# Designing a minibinder against a Verrucomicrobiota LTD protein

The target is an LTD domain-containing protein from Verrucomicrobiota.

Target sequence: MAWQIQITRAKPNPAGKDKSHGYPIPEQLLGEWVDLKNVGDAAVNLSTLHLANAQFGPACQLRKEAQIYWNGPSSVILQPGESVRVHTGREVNAWRMPQEDRNGVHYNSYANRGSFVLNNECGDILSVWWQGQDQQWHREDAASYDPYPPEGQALQRSGDKLVPAYSYASR

Starting minibinder: MKKSPEELLRDLGEVLEEIYISIKLGFMRTKTLNRVMNTLRDIFSQIIESGDEELIKKAQEVAKSKGFKLYLYEDDFIIEEID

Here is the predicted structure of the unmutated complex.
């Protein structure tokens, strides 16, 4: 296939998430996000793409490797080199986003959830899927992050992991 | 004052209509999102600074006509979709 999607960044622990007390404000929900980039040489309709995270039990035992929480809209053709940010929160609140949560991508899309999706305590496994003609699912990409991601920090792709992007210019 | 109440209400209706269409499409381009945010924040700040309770009620009626519920919470406007 000529198109190729990579999970490049994520912000799983936006400022205030641990203090939401079960009623998150829109900025917190929109501050939880995952970036997808077309790193291939052909365009892809976003409706081809499905974003999932994992499900964990109380002891962080993996219960489900992938649970889809965002289905791409058919209105967007993602060109080579273009990126989309998938926000957990609702599009109706998008106007409330601070600059740091909306910039750095070509498109912003929304899972329109009323509660957080990405796991902090256990870390998480993010994966992008597409469905073949036989309705078989194919994993296009996957990346994981460690438990307790730093509050308010975007994680960067490094190998199969998403990690904080700090301590580069200390030299 | 930069805009009249009538101009504020018209501009609010236009930007909310744009948001409604974007929600149906499931995305917003980053440049469009930045413009929409600036427009809404400017409109809302002028309405709040006016202290005009009737203007607030009219803004809520405009929002309802575009498919949204608009209300004040802690000196900030909240927009919700009507079910």
């Amino acid at each position: 296939m000529a198109w190729q999607i990579q999970i490049t960044r994520a912000k799983p622990n936006p400022a205030g998430k641990d203090k939401s007390h079960g009623y998150p404000i829109p900025e917190q929900l929109l501050g939880e996000w995952v970036d997808l980039k077309n790193v291939g040489d052909a365009a892809v309709n976003l409706s081809t793409l499905h974003l999932a995270n994992a499900q964990f039990g109380p002891a962080c035992q993996l219960r489900k490797e992938a649970q889809i929480y965002w289905n791409g809209p058919s209105s967007v053709i993602l060109q080579p080199g273009e990126s989309v940010r998938v926000h957990t929160g609702r599009e109706v609140n998008a106007w409330r986003m601070p600059q740091e949560d909306r910039n750095g991508v070509h498109y912003n899309s929304y899972a329109n959830r009323g509660s957080f999706v990405l796991n902090n305590e256990c870390g998480d496994i993010l994966s992008v899927w597409w469905q073949g003609q036989d309705q078989q699912w194919h994993r296009e990409d996957a990346a994981s992050y460690d438990p307790y991601p730093p509050e308010g920090q975007a994680l960067q792709r490094s190998g199969d992991k998403l990690v904080p992007a700090y301590s580069y210019a200390s030299r | 004052m930069k805009k009249s109440p009538e101009e504020l209400l018209r501009d609010l209706g236009e930007v909310l209509e744009e948001i409604y269409i974007s929600i149906k499409l499931g995305f917003m381009r980053t440049k469009t999102l930045n413009r929409v945010m600036n427009t809404l924040r400017d409109i809302f700040s002028q309405i709040i600074e006016s202290g005009d309770e009737e203007l607030i009620k009219k803004a809520q009626e405009v929002a309802k006509s575009k498919g949204f519920k608009l209300y004040l919470y802690e000196d900030d406007f909240i927009i919700e979709e009507i079910d």

All structures and binding effects described here are computed rather than measured.

## The helices and the target's E91 to R96 stretch

What does I19H do in the binder's first helix? Predicted affinity increases. I19 has no lasting contact with the target, whereas histidine rests against target E91 and V92 and hydrogen-bonds to the V92 backbone. A ring that can both pack and bond probably suits this partly polar surface, and the substitution is kept.

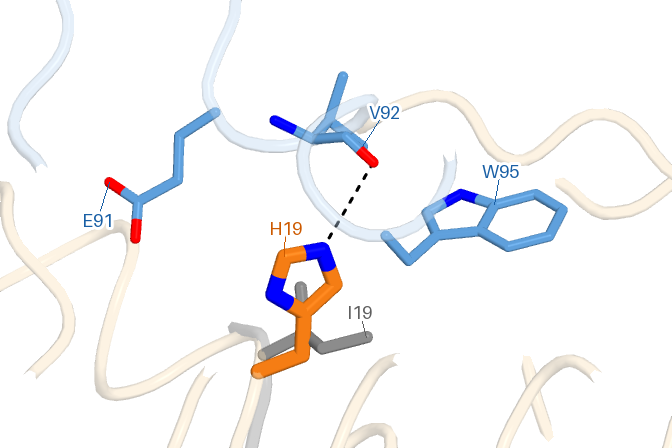
I19H beside target E91, V92 and W95, with the old side chain gray, the new one orange and target residues blue. In every panel, a dashed line is a polar contact in that particular model; a bond that most other predictions lack is treated as absent in the text.

How does R29S+D76F fare on top of that? Predicted affinity is far lower, and the candidate has no reliable placement. Binder R29 had packed against and hydrogen-bonded to target Y107, while binder D76 formed a salt bridge with target R96. Serine's short reach or phenylalanine's lack of charge could be responsible.

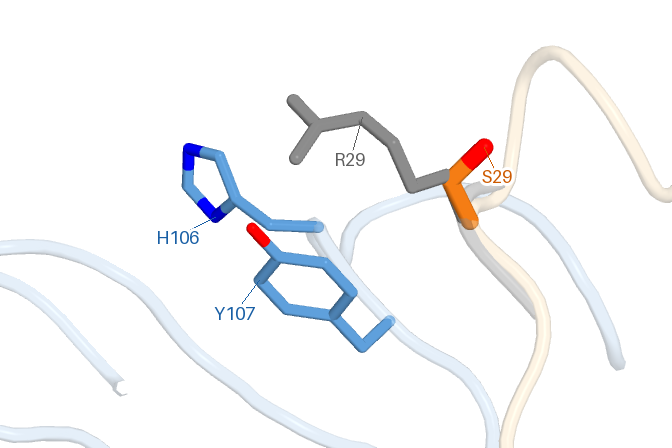
R29S near target H106 and Y107.

What about R41K+I79L? The modelled interface improves, and both substitutions carry forward. Lysine keeps arginine's contact with target W95 but loses its hydrogen bond to the R96 backbone. Leucine, like isoleucine, touches target V92 and W95, and binder M28 gains contact with target A94. A subtly better fit may explain the gain, but neither substitution can be credited alone.

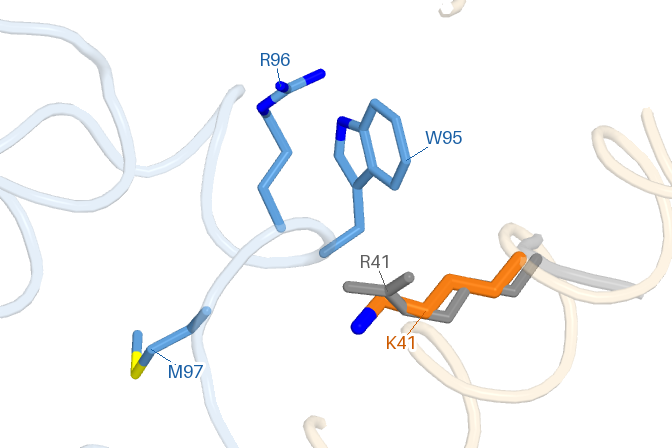
R41K beside target W95, R96 and M97.

## The binder's loop and its surroundings

What happens with F27L+F68N+E81K? This is a much poorer predicted binder than the best design so far, with no dependable bound arrangement. Binder F27 had lain against target S75, V76 and Y107, and binder F68 and E81 against target V92. Removing aromatic rings from both patches plausibly costs packing.

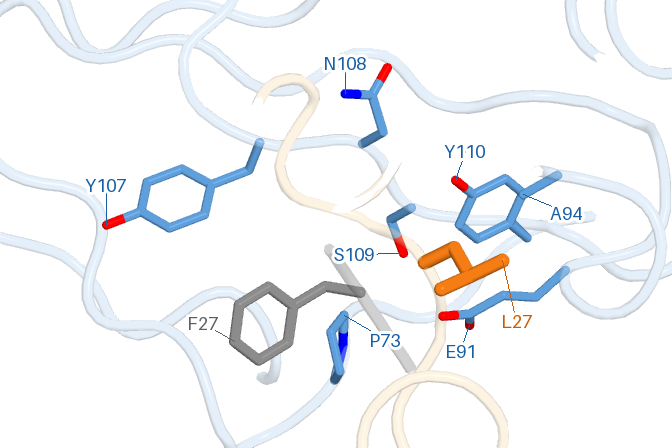
F27L, overlaid on the earlier design's pose, with target residues including Y107, N108 and S109.

And if F27L comes as part of I23V+L25E+F27L? Predicted affinity decreases sharply. Binder V23 still reaches target E91 but no longer V92, and binder E25 keeps the backbone hydrogen bond to target S75 without leucine's packing. Binder L27 holds target V76 and Y107 while trading S75 for N108 and S109. Binder M28 and L79 also lose contacts, suggesting a generally looser fit.

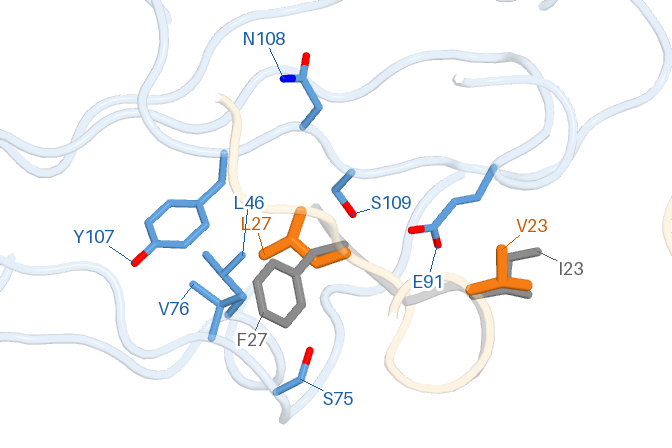
F27L and I23V with target residues including S75, V76, E91 and Y107.

What does L33F do by itself in the second helix? It is computed to be strongly unfavorable, and the binder's position becomes uncertain. Leucine nestles among target A94, M97, R102 and N108, a space that probably cannot accommodate a rigid aromatic ring.

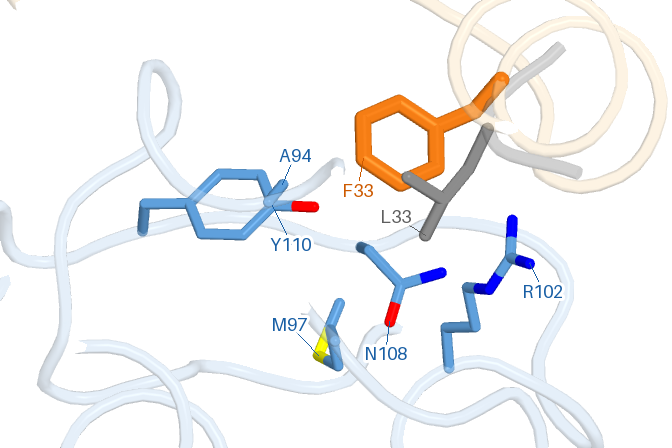
L33F among target A94, M97, R102, N108 and Y110.

How does F27G+F77E compare? Predicted affinity is lower. Glycine gives up the ring's contacts with target S75, V76 and Y107, forming a backbone hydrogen bond to target E91 instead. Binder E77 retains the backbone bond to target R96 and adds contact with W95. New polar contacts appear elsewhere, but binder M28 and L33 lose packing, and the exchange apparently does not pay.

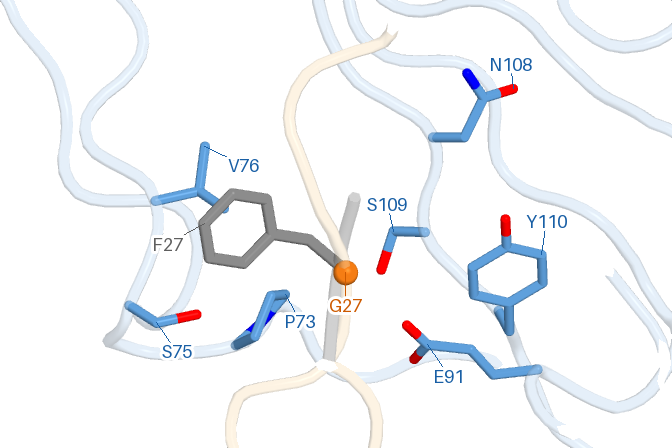
F27G with target residues including S75, V76 and E91.

What comes of I23N+M28R? The modelled interface deteriorates severely, leaving no trustworthy docking. Binder I23 had covered target E91 and V92, and binder M28 target E91 and A94. Polar replacements probably serve these adjoining contacts less well than hydrophobic side chains do.

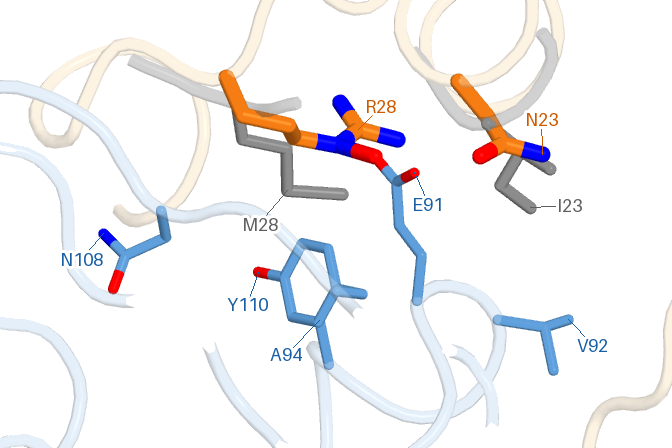
M28R and I23N near target E91, V92, A94, N108 and Y110.

Where does F27N+M28S+T30P lead? Predicted affinity is much lower, and no clear binding mode emerges. Besides shrinking the loop's hydrophobic side chains, this candidate replaces binder T30, which hydrogen-bonds to target N108 and the backbones of V105 and H106. Proline has neither a hydroxyl nor a backbone NH, so it is unlikely to sustain that network.

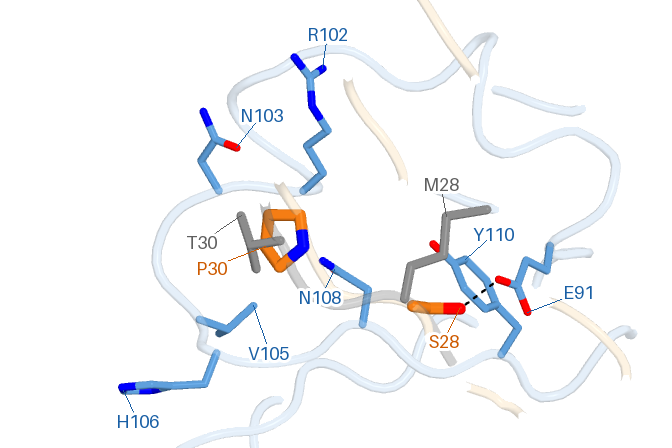
M28S and T30P with target residues including E91, V105, H106 and N108.

## The second helix and neighboring contacts

What is the effect of T30W+M37L+F77D? The combination is computed to be highly unfavorable and cannot be placed with confidence. Binder M37 had touched target W95, M97 and R102, while binder F77 bonded to target R96 through its backbone. Bulky tryptophan at the closely bonded T30 site is a plausible cause, though it is not tested alone.

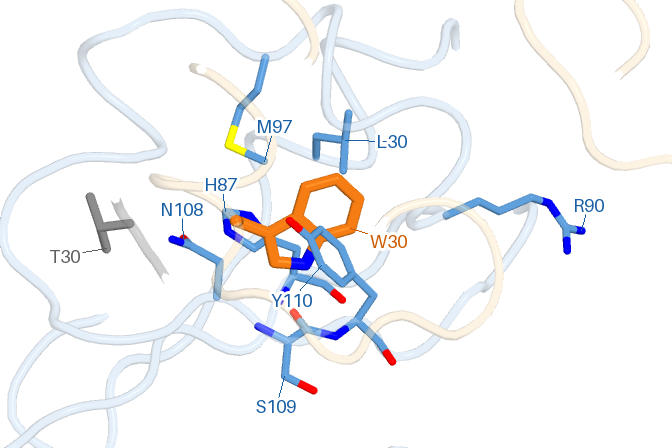
T30W, overlaid on the earlier design's pose, with target residues including M97, N108 and Y110.

How about T30S+N34P+F68Y? Predicted affinity decreases steeply, and the bound geometry is unresolved. Serine retains a hydroxyl, but proline cannot reproduce binder N34's side-chain hydrogen bonding near target N103 and may distort the helix. Tyrosine also adds a polar group to the ring that met target V92. Their separate effects are unclear here.

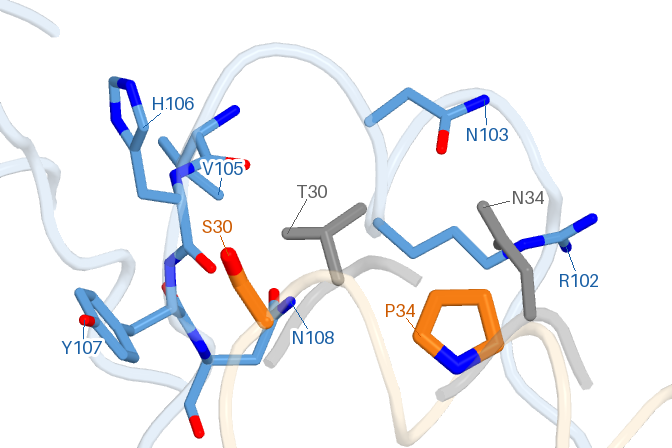
T30S and N34P, superposed on the earlier design's pose, with target residues including R102, N103 and H106.

What does M28R do alone? It makes a poorer predicted binder. The backbone hydrogen bond with target N108 survives, but packing against target E91 and A94 disappears, and binder L25 lets go of target S75. Arginine gains no salt bridge to E91, so methionine's nonpolar packing seems the better match.

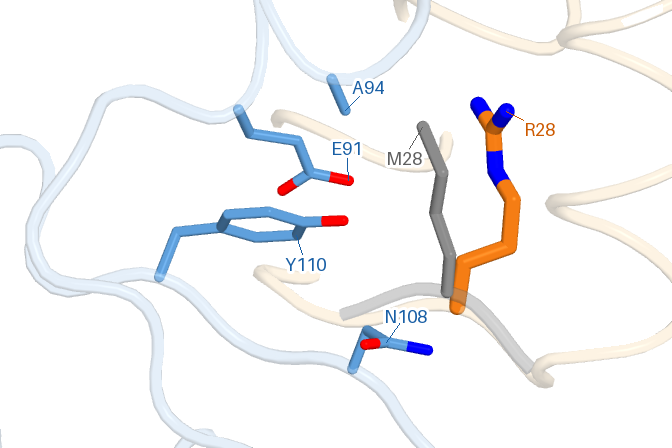
M28R beside target E91, A94, N108 and Y110.

How does L33F+D76N+L79F turn out? Predicted affinity is far lower, with no convincing complex. Asparagine lacks the charge that paired binder D76 with target R96, and phenylalanine enlarges binder position 79 beside target V92 and W95. Since L33F is very damaging alone, little can be concluded about its companions.

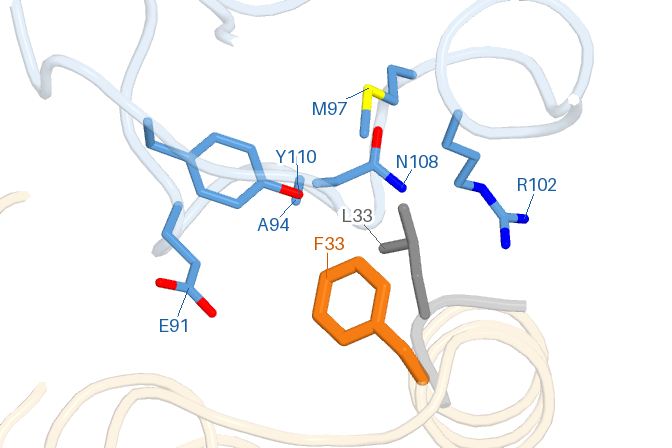
L33F with target residues including A94, M97, R102 and N108.

And L33I+F68Y? The modelled interface deteriorates greatly, and the binder's orientation is left in doubt. Isoleucine branches closer to the backbone than leucine and may fit less well among target A94, M97, R102 and N108, but the accompanying tyrosine could also account for the result.

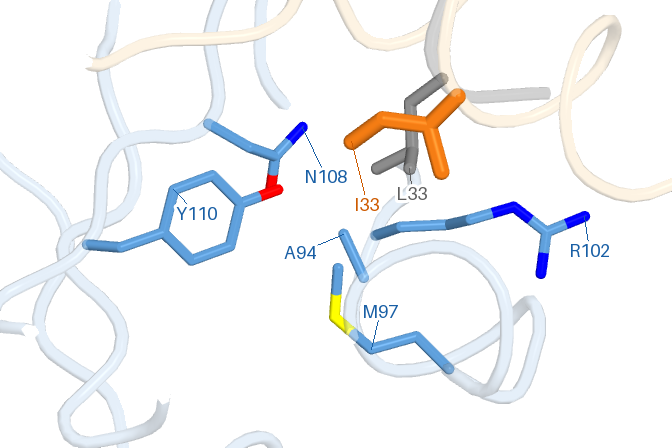
L33I among target A94, M97, R102, N108 and Y110.

## Around target V92, W95 and Y107

What, then, does F68Y do on its own? It is computed to be strongly unfavorable. The ring still touches target V92, while binder M28 loses its contacts with target E91 and A94. The added hydroxyl may disturb how the binder sits, although the contacts do not fully explain so large an effect.

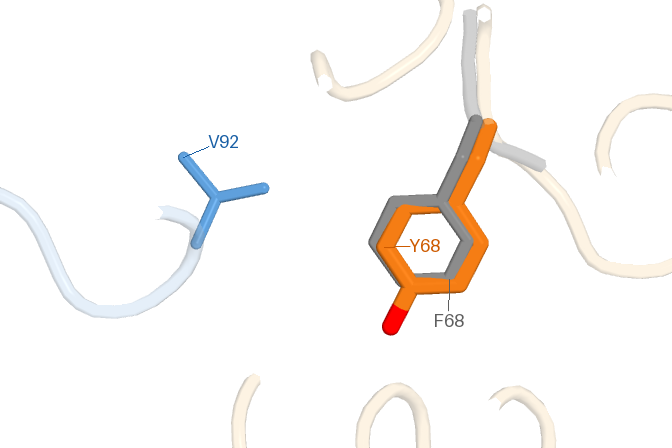
F68Y beside target V92.

What follows from E7Q+L40Q+E81V? Predicted affinity is higher, making this the best design so far. Binder position 7 has no persistent target contact in either form. Binder Q40 lies against target W95 as leucine did, and binder V81 against target V92 as glutamate did, perhaps a better nonpolar match.

Elsewhere, binder N38 gains a hydrogen bond to target R102, and binder H19 shifts its bond from the target's V92 backbone to that of E91. Some packing by binder H19 and L33 is lost. The gain cannot be assigned to any one substitution.

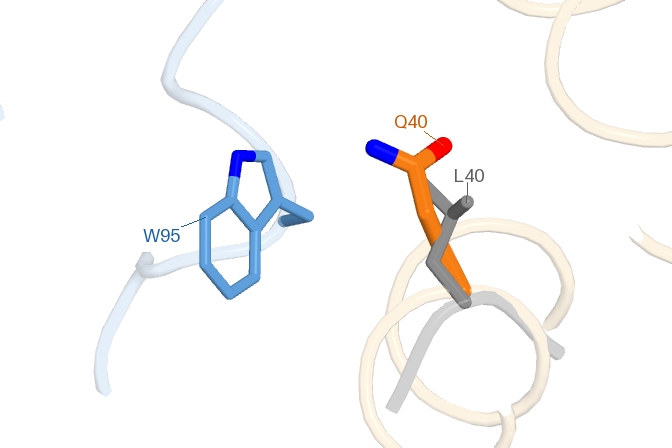
L40Q beside target W95.

How does F27R+R29Q+K41R fare from there? Predicted affinity decreases. Binder R27 only grazes target S75, where phenylalanine covered S75, V76 and Y107. Binder Q29 still touches target Y107 but loses the hydrogen bond, while the restored R41 keeps contact with target W95 and bonds to its backbone. Losses around the loop, which extend to binder L25, G26 and M28, probably outweigh the new bonds here and elsewhere.

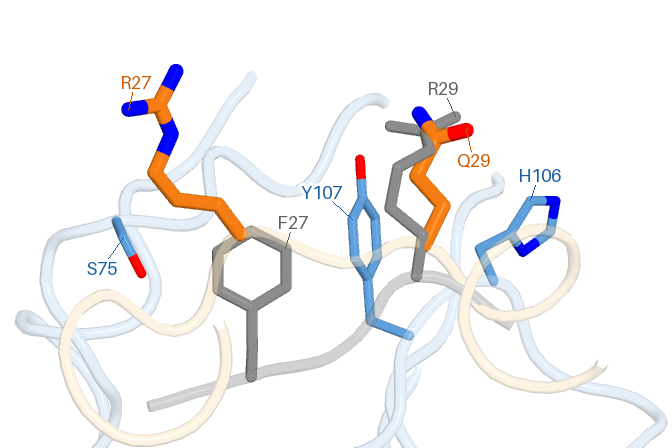
F27R and R29Q near target S75, H106 and Y107, with the old binder overlaid on the new pose.

What does S22K+Q40T bring? It is a far poorer predicted binder, without a well-defined position on the target. Binder S22 had merely brushed target E91, and binder Q40 rested on target W95. Lysine may crowd the first site, or short, branched threonine may suit the second less well than leucine and glutamine do.

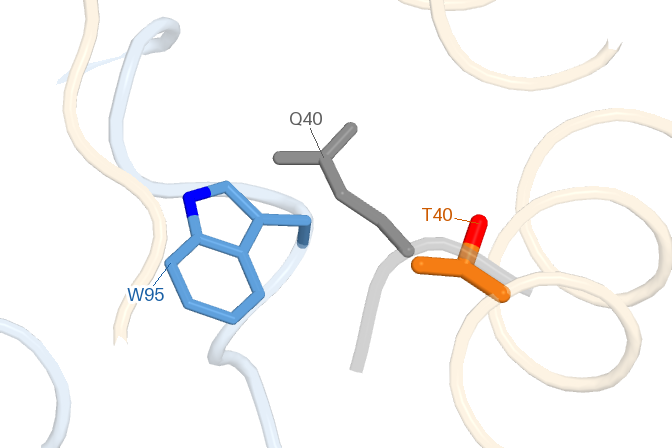
Q40T beside target W95.

## The whole interface

The best design overall carries E7Q+I19H+L40Q+R41K+I79L+E81V. Its predicted affinity is far higher than the starting design's, and its interface is modelled with confidence.

Final sequence: MKKSPEQLLRDLGEVLEEHYISIKLGFMRTKTLNRVMNTQKDIFSQIIESGDEELIKKAQEVAKSKGFKLYLYEDDFILEVID

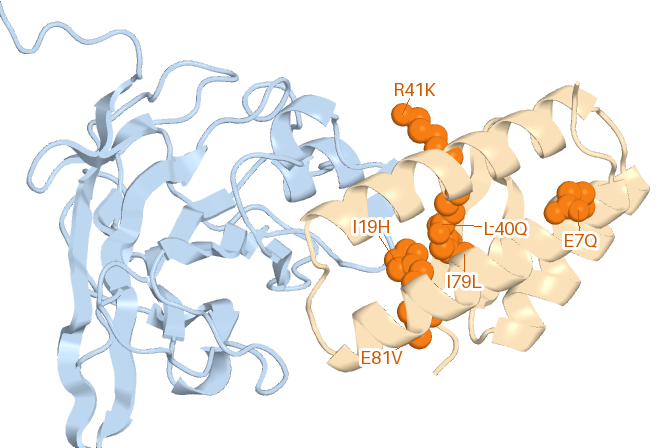
The final complex, with the target pale blue, the binder pale orange and side chains that differ from the start as orange spheres.

The predictions favor mostly nonpolar packing around target V92, supplied by binder I23, F68, L79 and V81. Histidine at binder position 19 adds a hydrogen bond there and is the only substitution shown to help on its own. Target W95 accepts a mixture of hydrophobic and long polar side chains in binder M37, Q40, K41 and F44, while binder D76 offers target R96 a negative charge.

In and just after the binder's loop, they favor aromatic F27 against target S75, V76 and Y107, flexible, nonpolar M28 against target E91 and A94, and leucine at position 33. Binder R29, T30, N34 and N38 supply hydrogen bonds along target R102 to N108, though their individual contributions are untested.

The clearest changes to avoid are phenylalanine at binder position 33, tyrosine at 68 and arginine at 28, each computed to be unfavorable alone. With less certainty, because the substitutions come in combinations, the predictions also discourage replacing binder I23, F27, R29 or T30, removing the charge of D76, or putting proline in the second helix.